# Minibinder variants against Daphnia glutathione transferase

The target, glutathione transferase from Daphnia: MSTRRRNEYKLHYFNMKGRGELARLIMAYAKVPYEDIRYGMTDWPQQKAKMPNGQVPVLEWKGQFLTESLAIARFLARRHNLAGTDDWQWAKIDAVNDHIGNTFNDVRPVFYAGDDEEKKKEAIDNFFKNSVDPLLKSLDKHLEDNGADYIIGNQCTLADLALFNFYDFITGAFGADRVPKCQHVAALHARIGQVPAIAAWMEKRPVTSM

The starting binder: MTDDERIRQALETAFWFQGAGDSKENVREHLDRVERRFERRLREGKTSEETVEKVRRIIRELRKELD

Folding the sequences together gives this model.
């Protein structure tokens, strides 16, 4: 039995992209085999007690559990050559990842609006105006000003995969017309999407709304 | 992806973002709430009988899975 057939990791999450998808994208990019465990609404109640703090995502590695989606992403990035070339690059990569993660969290009022269509529309408008637009415009200007193909340094890092994941999320959930015209961010998203391992994952992954 | 798969995923997404419960009873309460919402939307003309019948079928299947 080869080491390639043995899964190094198990990722426990819901059957959606959500806060689990960045870890999946990192492992796809790095070509690291893992078990993609997805819980549905009807089987989660029996599984919740087995998870640390009763929460997912959880990365299982060598029989041990790591919680927190951003910590999982940082751990995987450091192990799989996505953490830049020195401590300063890593600090900047980590800061970009945190900013994107915080922006992702700002979507919650959209879902808290429930079936109140006017509150939902207002929440979506506020999410884009206050969170999405500033993030994407800032990254777009950074890429333009530095003539850069990647957010930090000269190779793909966690920062680029985090942006790819977020951009994919907002275009899928809200439509491409809603996303600000940020040509350098869009070009980066396209380049990452064309990486063979990412393209293969995007084609084979379960189709989920979120 | 089929309409049924879309409806099931929408129900699951709503459950996850509303603070997933930790019991089968929390799931049943969610399904009951969704069913009542769609019945109300039908009465208000905001959805169709066809849509509500699909939602009812999916909820029935989910209830069976909990058993």
């Amino acid at each position: 039995m080869s080491t390639r057939r043995r899964n190094e990791y198990k990722l426990h999450y819901f059957n959606m992209k959500g806060r689990g998808e960045l870890a999946r994208l990192i492992m796809a990019y790095a070509k690291v085999p893992y078990e993609d465990i997805r819980y549905g609404m009807t089987d989660w109640p029996q599984q919740k007690a087995k998870m640390p703090n009763g929460q997912v995502p959880v990365l299982e590695w060598k029989g041990q559990f790591l919680t927190e989606s951003l910590a999982i992403a940082r751990f995987l990035a450091r192990r799989h050559n996505l953490a830049g070339t020195d401590d300063w690059q890593w600090a900047k990569i980590d800061a970009v990842n945190d900013h994107i993660g915080n922006t992702f969290n700002d979507v919650r009022p959209v879902f808290y609006a429930g079936d109140d269509e006017e509150k939902k529309k207002e929440a979506i408008d506020n999410f884009f105006k206050n969170s999405v637009d500033p993030l994407l415009k800032s990254l777009d200007k950074h890429l333009e000003d530095n003539g850069a193909d990647y957010i930090i340094g000269n190779q793909c890092t966690l920062a680029d995969l985090a942006l790819f994941n977020f951009y994919d999320f907002i275009t899928g959930a809200f439509g491409a017309d809603r996303v600000p015209k940020c040509q350098h961010v869009a070009a980066l998203h396209a380049r990452i999407g064309q990486v063979p391992a990412i393209a293969a994952w995007m084609e084979k992954r379960p189709v989920t709304s979120m | 992806m089929t309409d049924d798969e879309r409806i099931r995923q929408a129900l699951e997404t709503a459950f996850w973002f509303q603070g997933a419960g930790d019991s089968k009873e929390n799931v049943r309460e969610h399904l009951d709430r969704v069913e009542r919402r769609f019945e109300r939307r039908l009465r208000e003309g905001k959805t169709s009988e066809e849509t509500v019948e699909k939602v009812r079928r999916i909820i029935r299947e989910l209830r069976k899975e909990l058993d």

All structures and binding outcomes here were predicted from modelled interfaces, and none was measured.

## The surface around target Trp44

In round 1, tyrosine in place of binder Trp16 was predicted to lower affinity sharply. The tryptophan, on helix 1, had rested against target Phe14, Met16, Gly40, Met41 and Trp44, whereas the variant could not be placed reliably. This largely nonpolar patch may have offered no partner for a buried hydroxyl group.

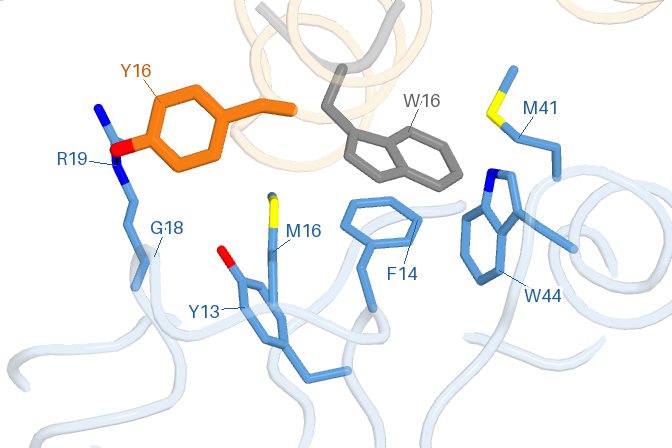
Tyrosine (orange) in place of binder Trp16 (gray), with target residues in blue, including Phe14, Met16, Met41 and Trp44. These views use one predicted model apiece and draw its polar contacts as dashes; the text counts only contacts that most of the models share.

In round 2, arginine in place of Trp16 left a far weaker predicted binder. Again, no dependable arrangement emerged. Burying a charge among the target's methionines and aromatic rings was probably too costly, and the starting design remained the current lead.

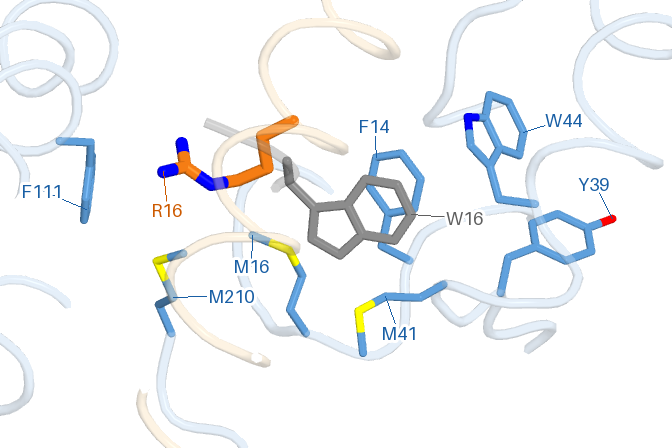
Arginine in place of binder Trp16, near target Phe14, Met16, Met41 and Trp44.

With histidine in place of Lys24 in round 3, predicted binding went down. The lysine, on helix 2, had lain against target Gln46. A shorter, stiffer side chain might not have reached that surface, but the variant's placement was too uncertain to tell.

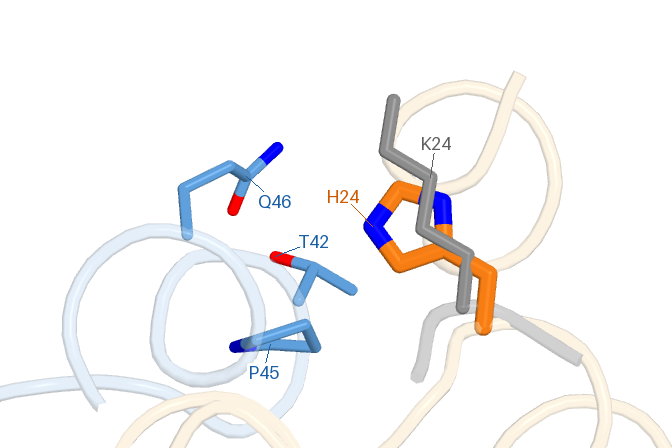
Histidine in place of binder Lys24, overlaid on the earlier design's pose beside target Thr42, Pro45 and Gln46.

Round 4 put phenylalanine in place of Trp16, which improved modelled binding. The smaller ring kept the contacts with target Phe14, Met16, Gly40, Met41 and Trp44, while binder Lys24 gained one with target Pro45. Since phenylalanine is tyrosine without the hydroxyl, the patch appeared to prefer a compact, wholly nonpolar ring. This variant became the current lead.

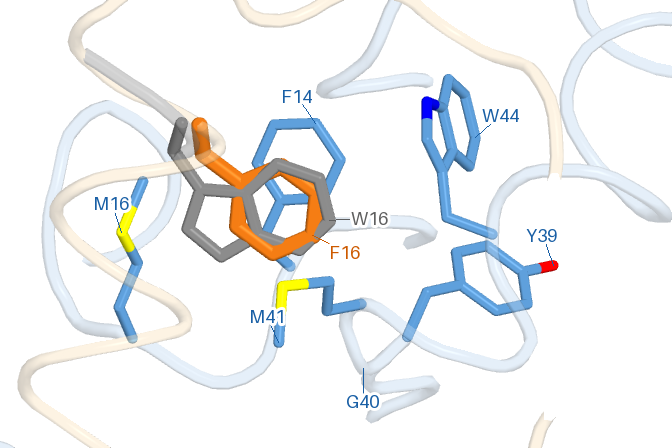
Phenylalanine in place of binder Trp16, among target Phe14, Met16, Gly40, Met41 and Trp44.

## Target Met41 and Lys48

In round 5, aspartate in place of Glu12 greatly lowered affinity, according to the model. The helix 1 glutamate had leaned on target Gly40 and Met41 and formed a hydrogen bond to the Met41 backbone. The variant had no trustworthy bound position. Aspartate carries the same charge on a chain one carbon shorter, so reach was the likely problem.

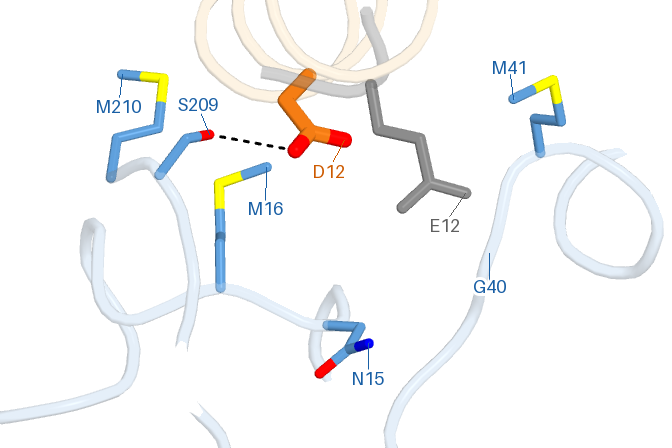
Aspartate in place of binder Glu12, near target Asn15, Gly40 and Met41.

In round 6, tyrosine in place of Asp22 gave a binder predicted to be about as good. This loop position traded a salt bridge with target Lys48 for packing against target Trp44. The two interactions may have been of similar worth, and the current lead kept its aspartate.

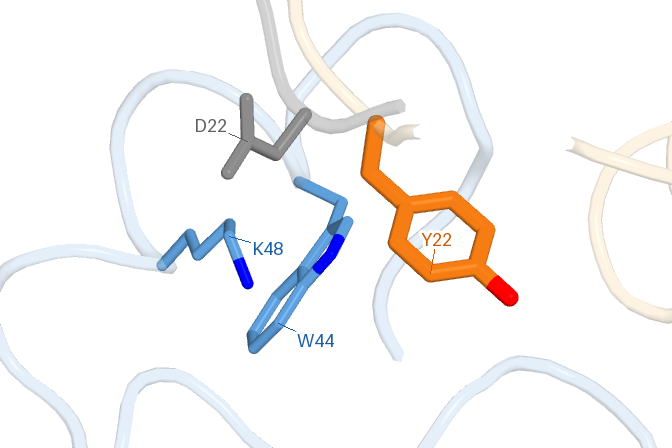
Tyrosine in place of binder Asp22, with target Trp44 and Lys48.

With tyrosine in place of Phe15 in round 7, computed binding stayed about level, and the mutation was not kept. Either ring reached from helix 1 to target Met41. In contrast to binder position 16, this site presumably let the hydroxyl point toward water.

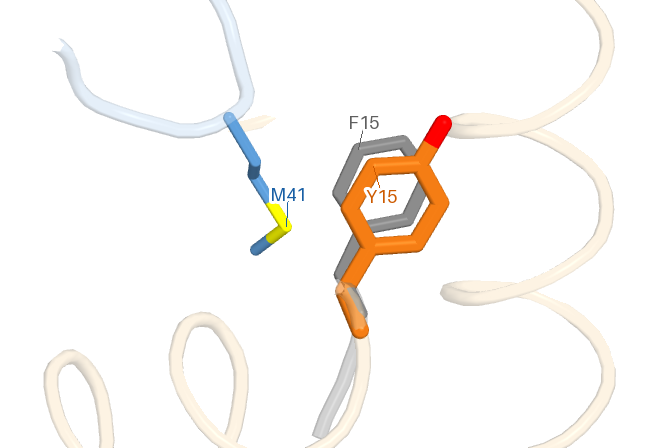
Tyrosine in place of binder Phe15, beside target Met41.

## From target Phe111 to Met41

Round 8 introduced asparagine in place of Phe17, which strengthened predicted binding. The helix 1 phenylalanine had touched target Met16, Phe111 and Met210, of which asparagine retained only Phe111. Elsewhere, binder Leu31 came into contact with target Met41. The local contacts did not explain the gain, though removing a bulky ring may have let the binder settle differently. Asn17 was carried forward.

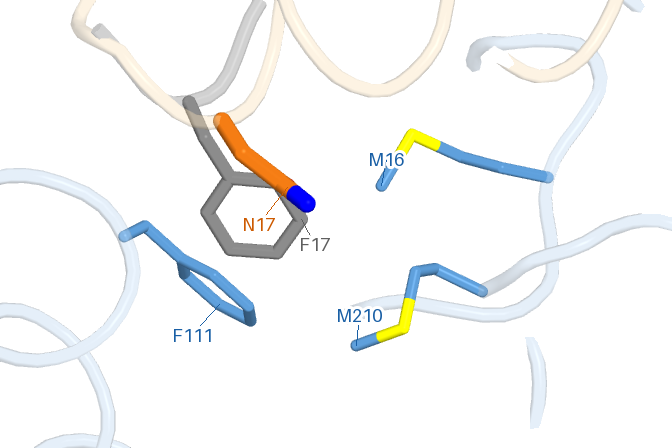
Asparagine in place of binder Phe17, with target Met16, Phe111 and Met210.

In round 9, phenylalanine in place of His30 made a stronger predicted binder. Both side chains met target Met41 from helix 2, but a nonpolar ring probably suited the methionine better than the polar imidazole did. Binder Gln9 also gained hydrogen bonds to the backbone and side chain of target Ser209. Phe30 joined Phe16 and Asn17 in the current lead.

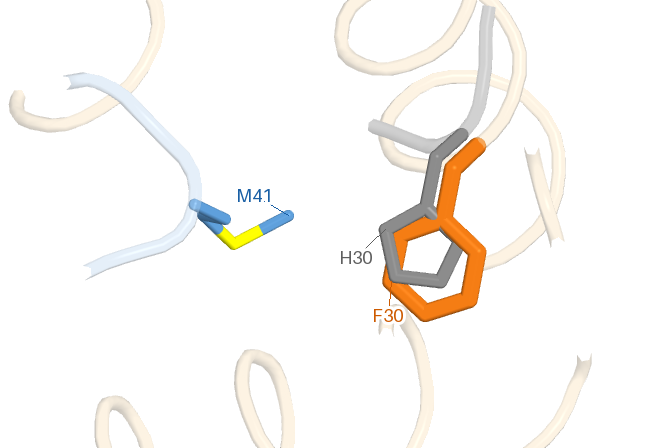
Phenylalanine in place of binder His30, beside target Met41.

## The loops bearing target Ser209 and Thr42

In round 10, asparagine in place of Gln9 probably did little to affinity, per the model. The shorter amide on helix 1 preserved the hydrogen bonds to the target's Asn15 backbone and to both backbone and side chain of Ser209, along with packing against Thr208. The amide seemed to matter more than its exact reach. Gln9 stayed.

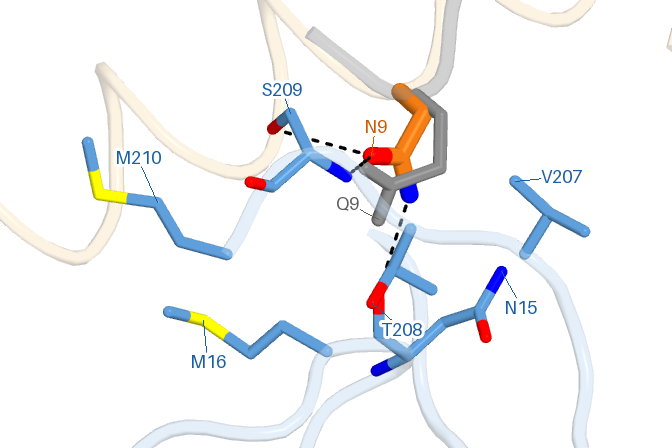
Asparagine in place of binder Gln9, near target Asn15, Thr208 and Ser209.

In round 11, glutamine in place of Leu66 left the binder weaker in the prediction. Both residues lay against target Thr42 from helix 3, so no lost contact accounted for the drop. Leucine, which was retained, may have been the better match for the threonine's methyl group.

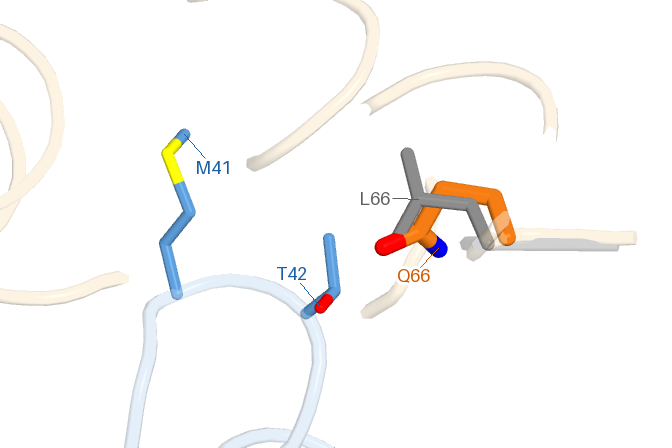
Glutamine in place of binder Leu66, with target Met41 and Thr42.

## The surface around target Met16

With tyrosine in place of Asn17 in round 12, expected binding fell. The ring added target Met16 and Met210 to the Phe111 contact, restoring the partners that phenylalanine had once had. Both aromatic residues thus touched more of the target than asparagine yet fared worse, suggesting that bulk here compromised the fit elsewhere.

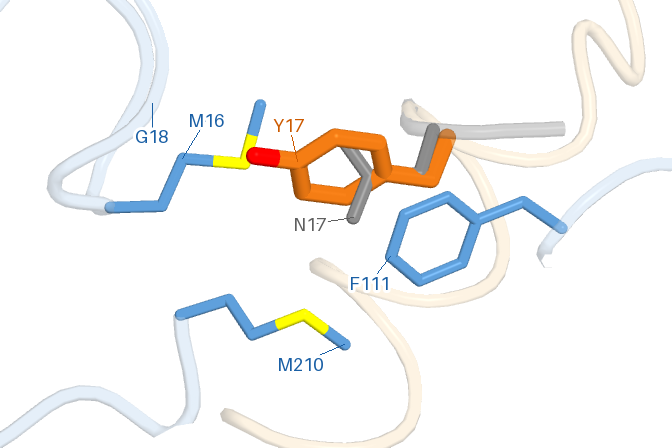
Tyrosine in place of binder Asn17, near target Met16, Phe111 and Met210.

Round 13 put tryptophan in place of Phe16, which impaired modelled binding. Both rings met the same target residues, Phe14, Met16, Gly40, Met41 and Trp44, so the difference presumably lay in how comfortably each fitted. The preference seen in round 4 held with Asn17 and Phe30 present, and Phe16 stayed.

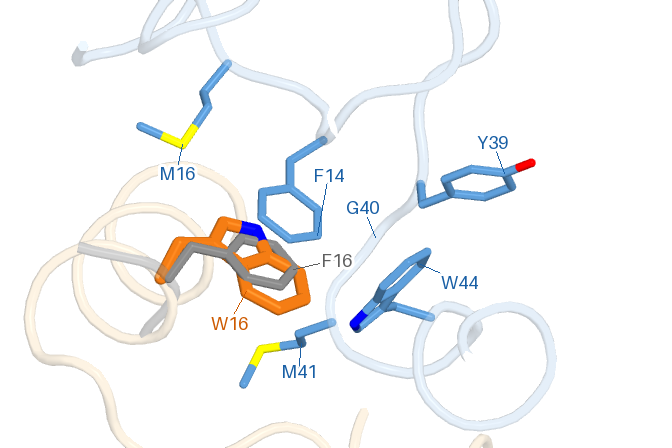
Tryptophan in place of binder Phe16, among target Phe14, Met16, Gly40, Met41 and Trp44.

## The flanks of the interface

In round 14, phenylalanine in place of Gln9 was predicted to reduce affinity severely. Glutamine had formed hydrogen bonds with target Asn15 and Ser209 and rested on Thr208, whereas the ring only grazed Asn15, Val207 and Ser209. Given that asparagine had been tolerated, the loss of hydrogen bonding was the likely cause.

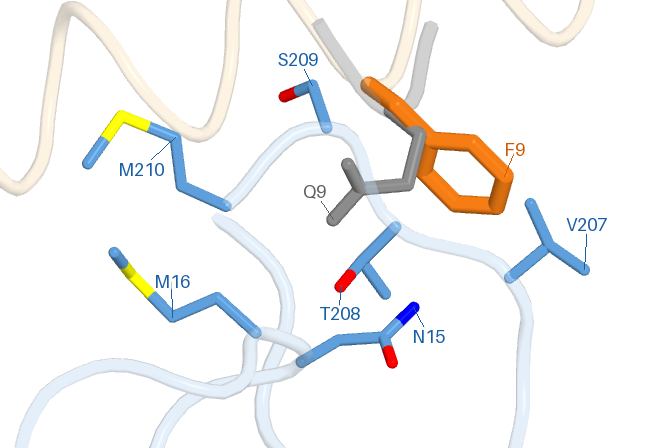
Phenylalanine in place of binder Gln9, near target Asn15, Val207, Thr208 and Ser209.

In round 15, leucine in place of Ser23 produced a much weaker predicted binder. The loop serine had merely brushed target Pro45, and leucine made no lasting contact, so the contacts did not explain so large a loss. Serines just ahead of a helix often cap it, and this one may have helped shape the start of helix 2.

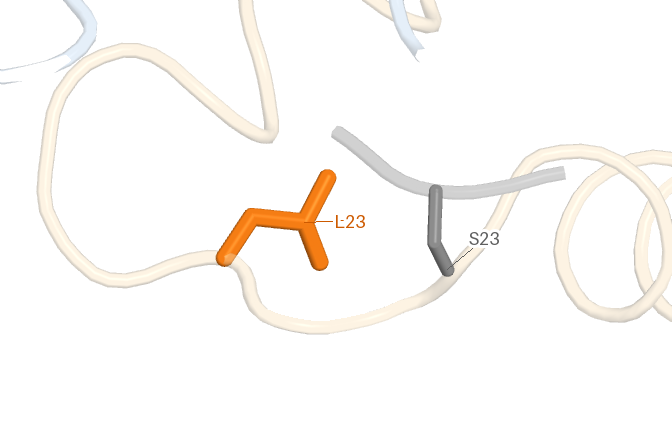
Leucine in place of binder Ser23, with the old binder overlaid on the new pose and no target residue near enough to draw.

With methionine in place of Leu62 in round 16, computed binding held roughly steady. Both side chains reached from helix 3 to target Met41 and Thr42, suggesting that either nonpolar chain could fill the space. The current lead kept Leu62.

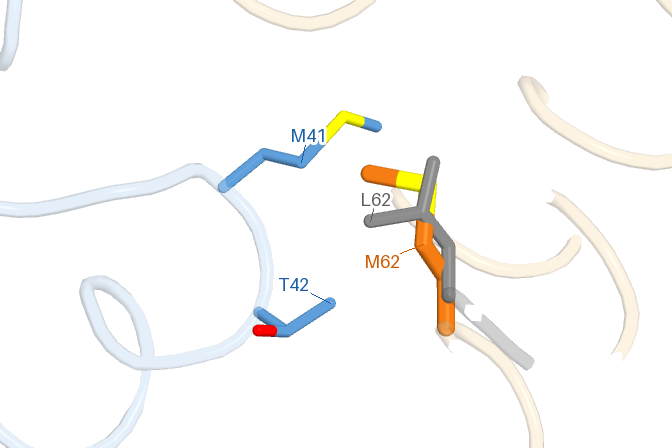
Methionine in place of binder Leu62, with target Met41 and Thr42.

## The whole interface

The best design was the round 9 variant, with phenylalanine in place of Trp16, asparagine in place of Phe17 and phenylalanine in place of His30. It was predicted to bind far better than the starting design, and its interface was modelled with confidence.

Its sequence: MTDDERIRQALETAFFNQGAGDSKENVREFLDRVERRFERRLREGKTSEETVEKVRRIIRELRKELD

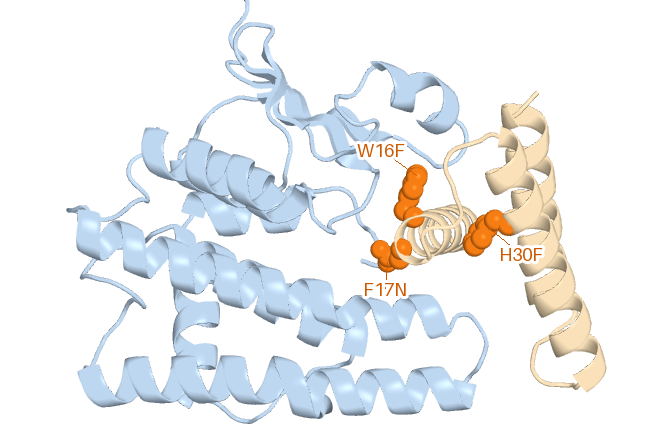
The final complex, with the target pale blue, the binder pale orange and the side chains that differ from the start as orange spheres.

The predictions favored a binder that surrounded target Met41 with nonpolar side chains: Phe15, Phe16, Val27, Phe30, Leu31 and Leu62. Phenylalanine was the best residue tried at binder positions 16 and 30, while position 15 also accepted tyrosine and position 62 methionine. Leu66 extended this surface to target Thr42.

Around that core, they favored polar groups able to reach the target's backbone, namely glutamate at binder position 12 and either amide at position 9, along with a small asparagine at 17 beside target Phe111. Binder Asp22 paired with target Lys48 but was replaceable by tyrosine. Other polar links, from binder Thr13, Arg40 and Glu65 to target Ser209, Asp115 and Thr42 respectively, went untested.

The predictions weighed most heavily against tyrosine or arginine at binder position 16, aspartate at 12, phenylalanine at 9 and leucine at 23. They also disfavored tryptophan at 16, phenylalanine or tyrosine at 17, histidine at 24 or 30, and glutamine at 66.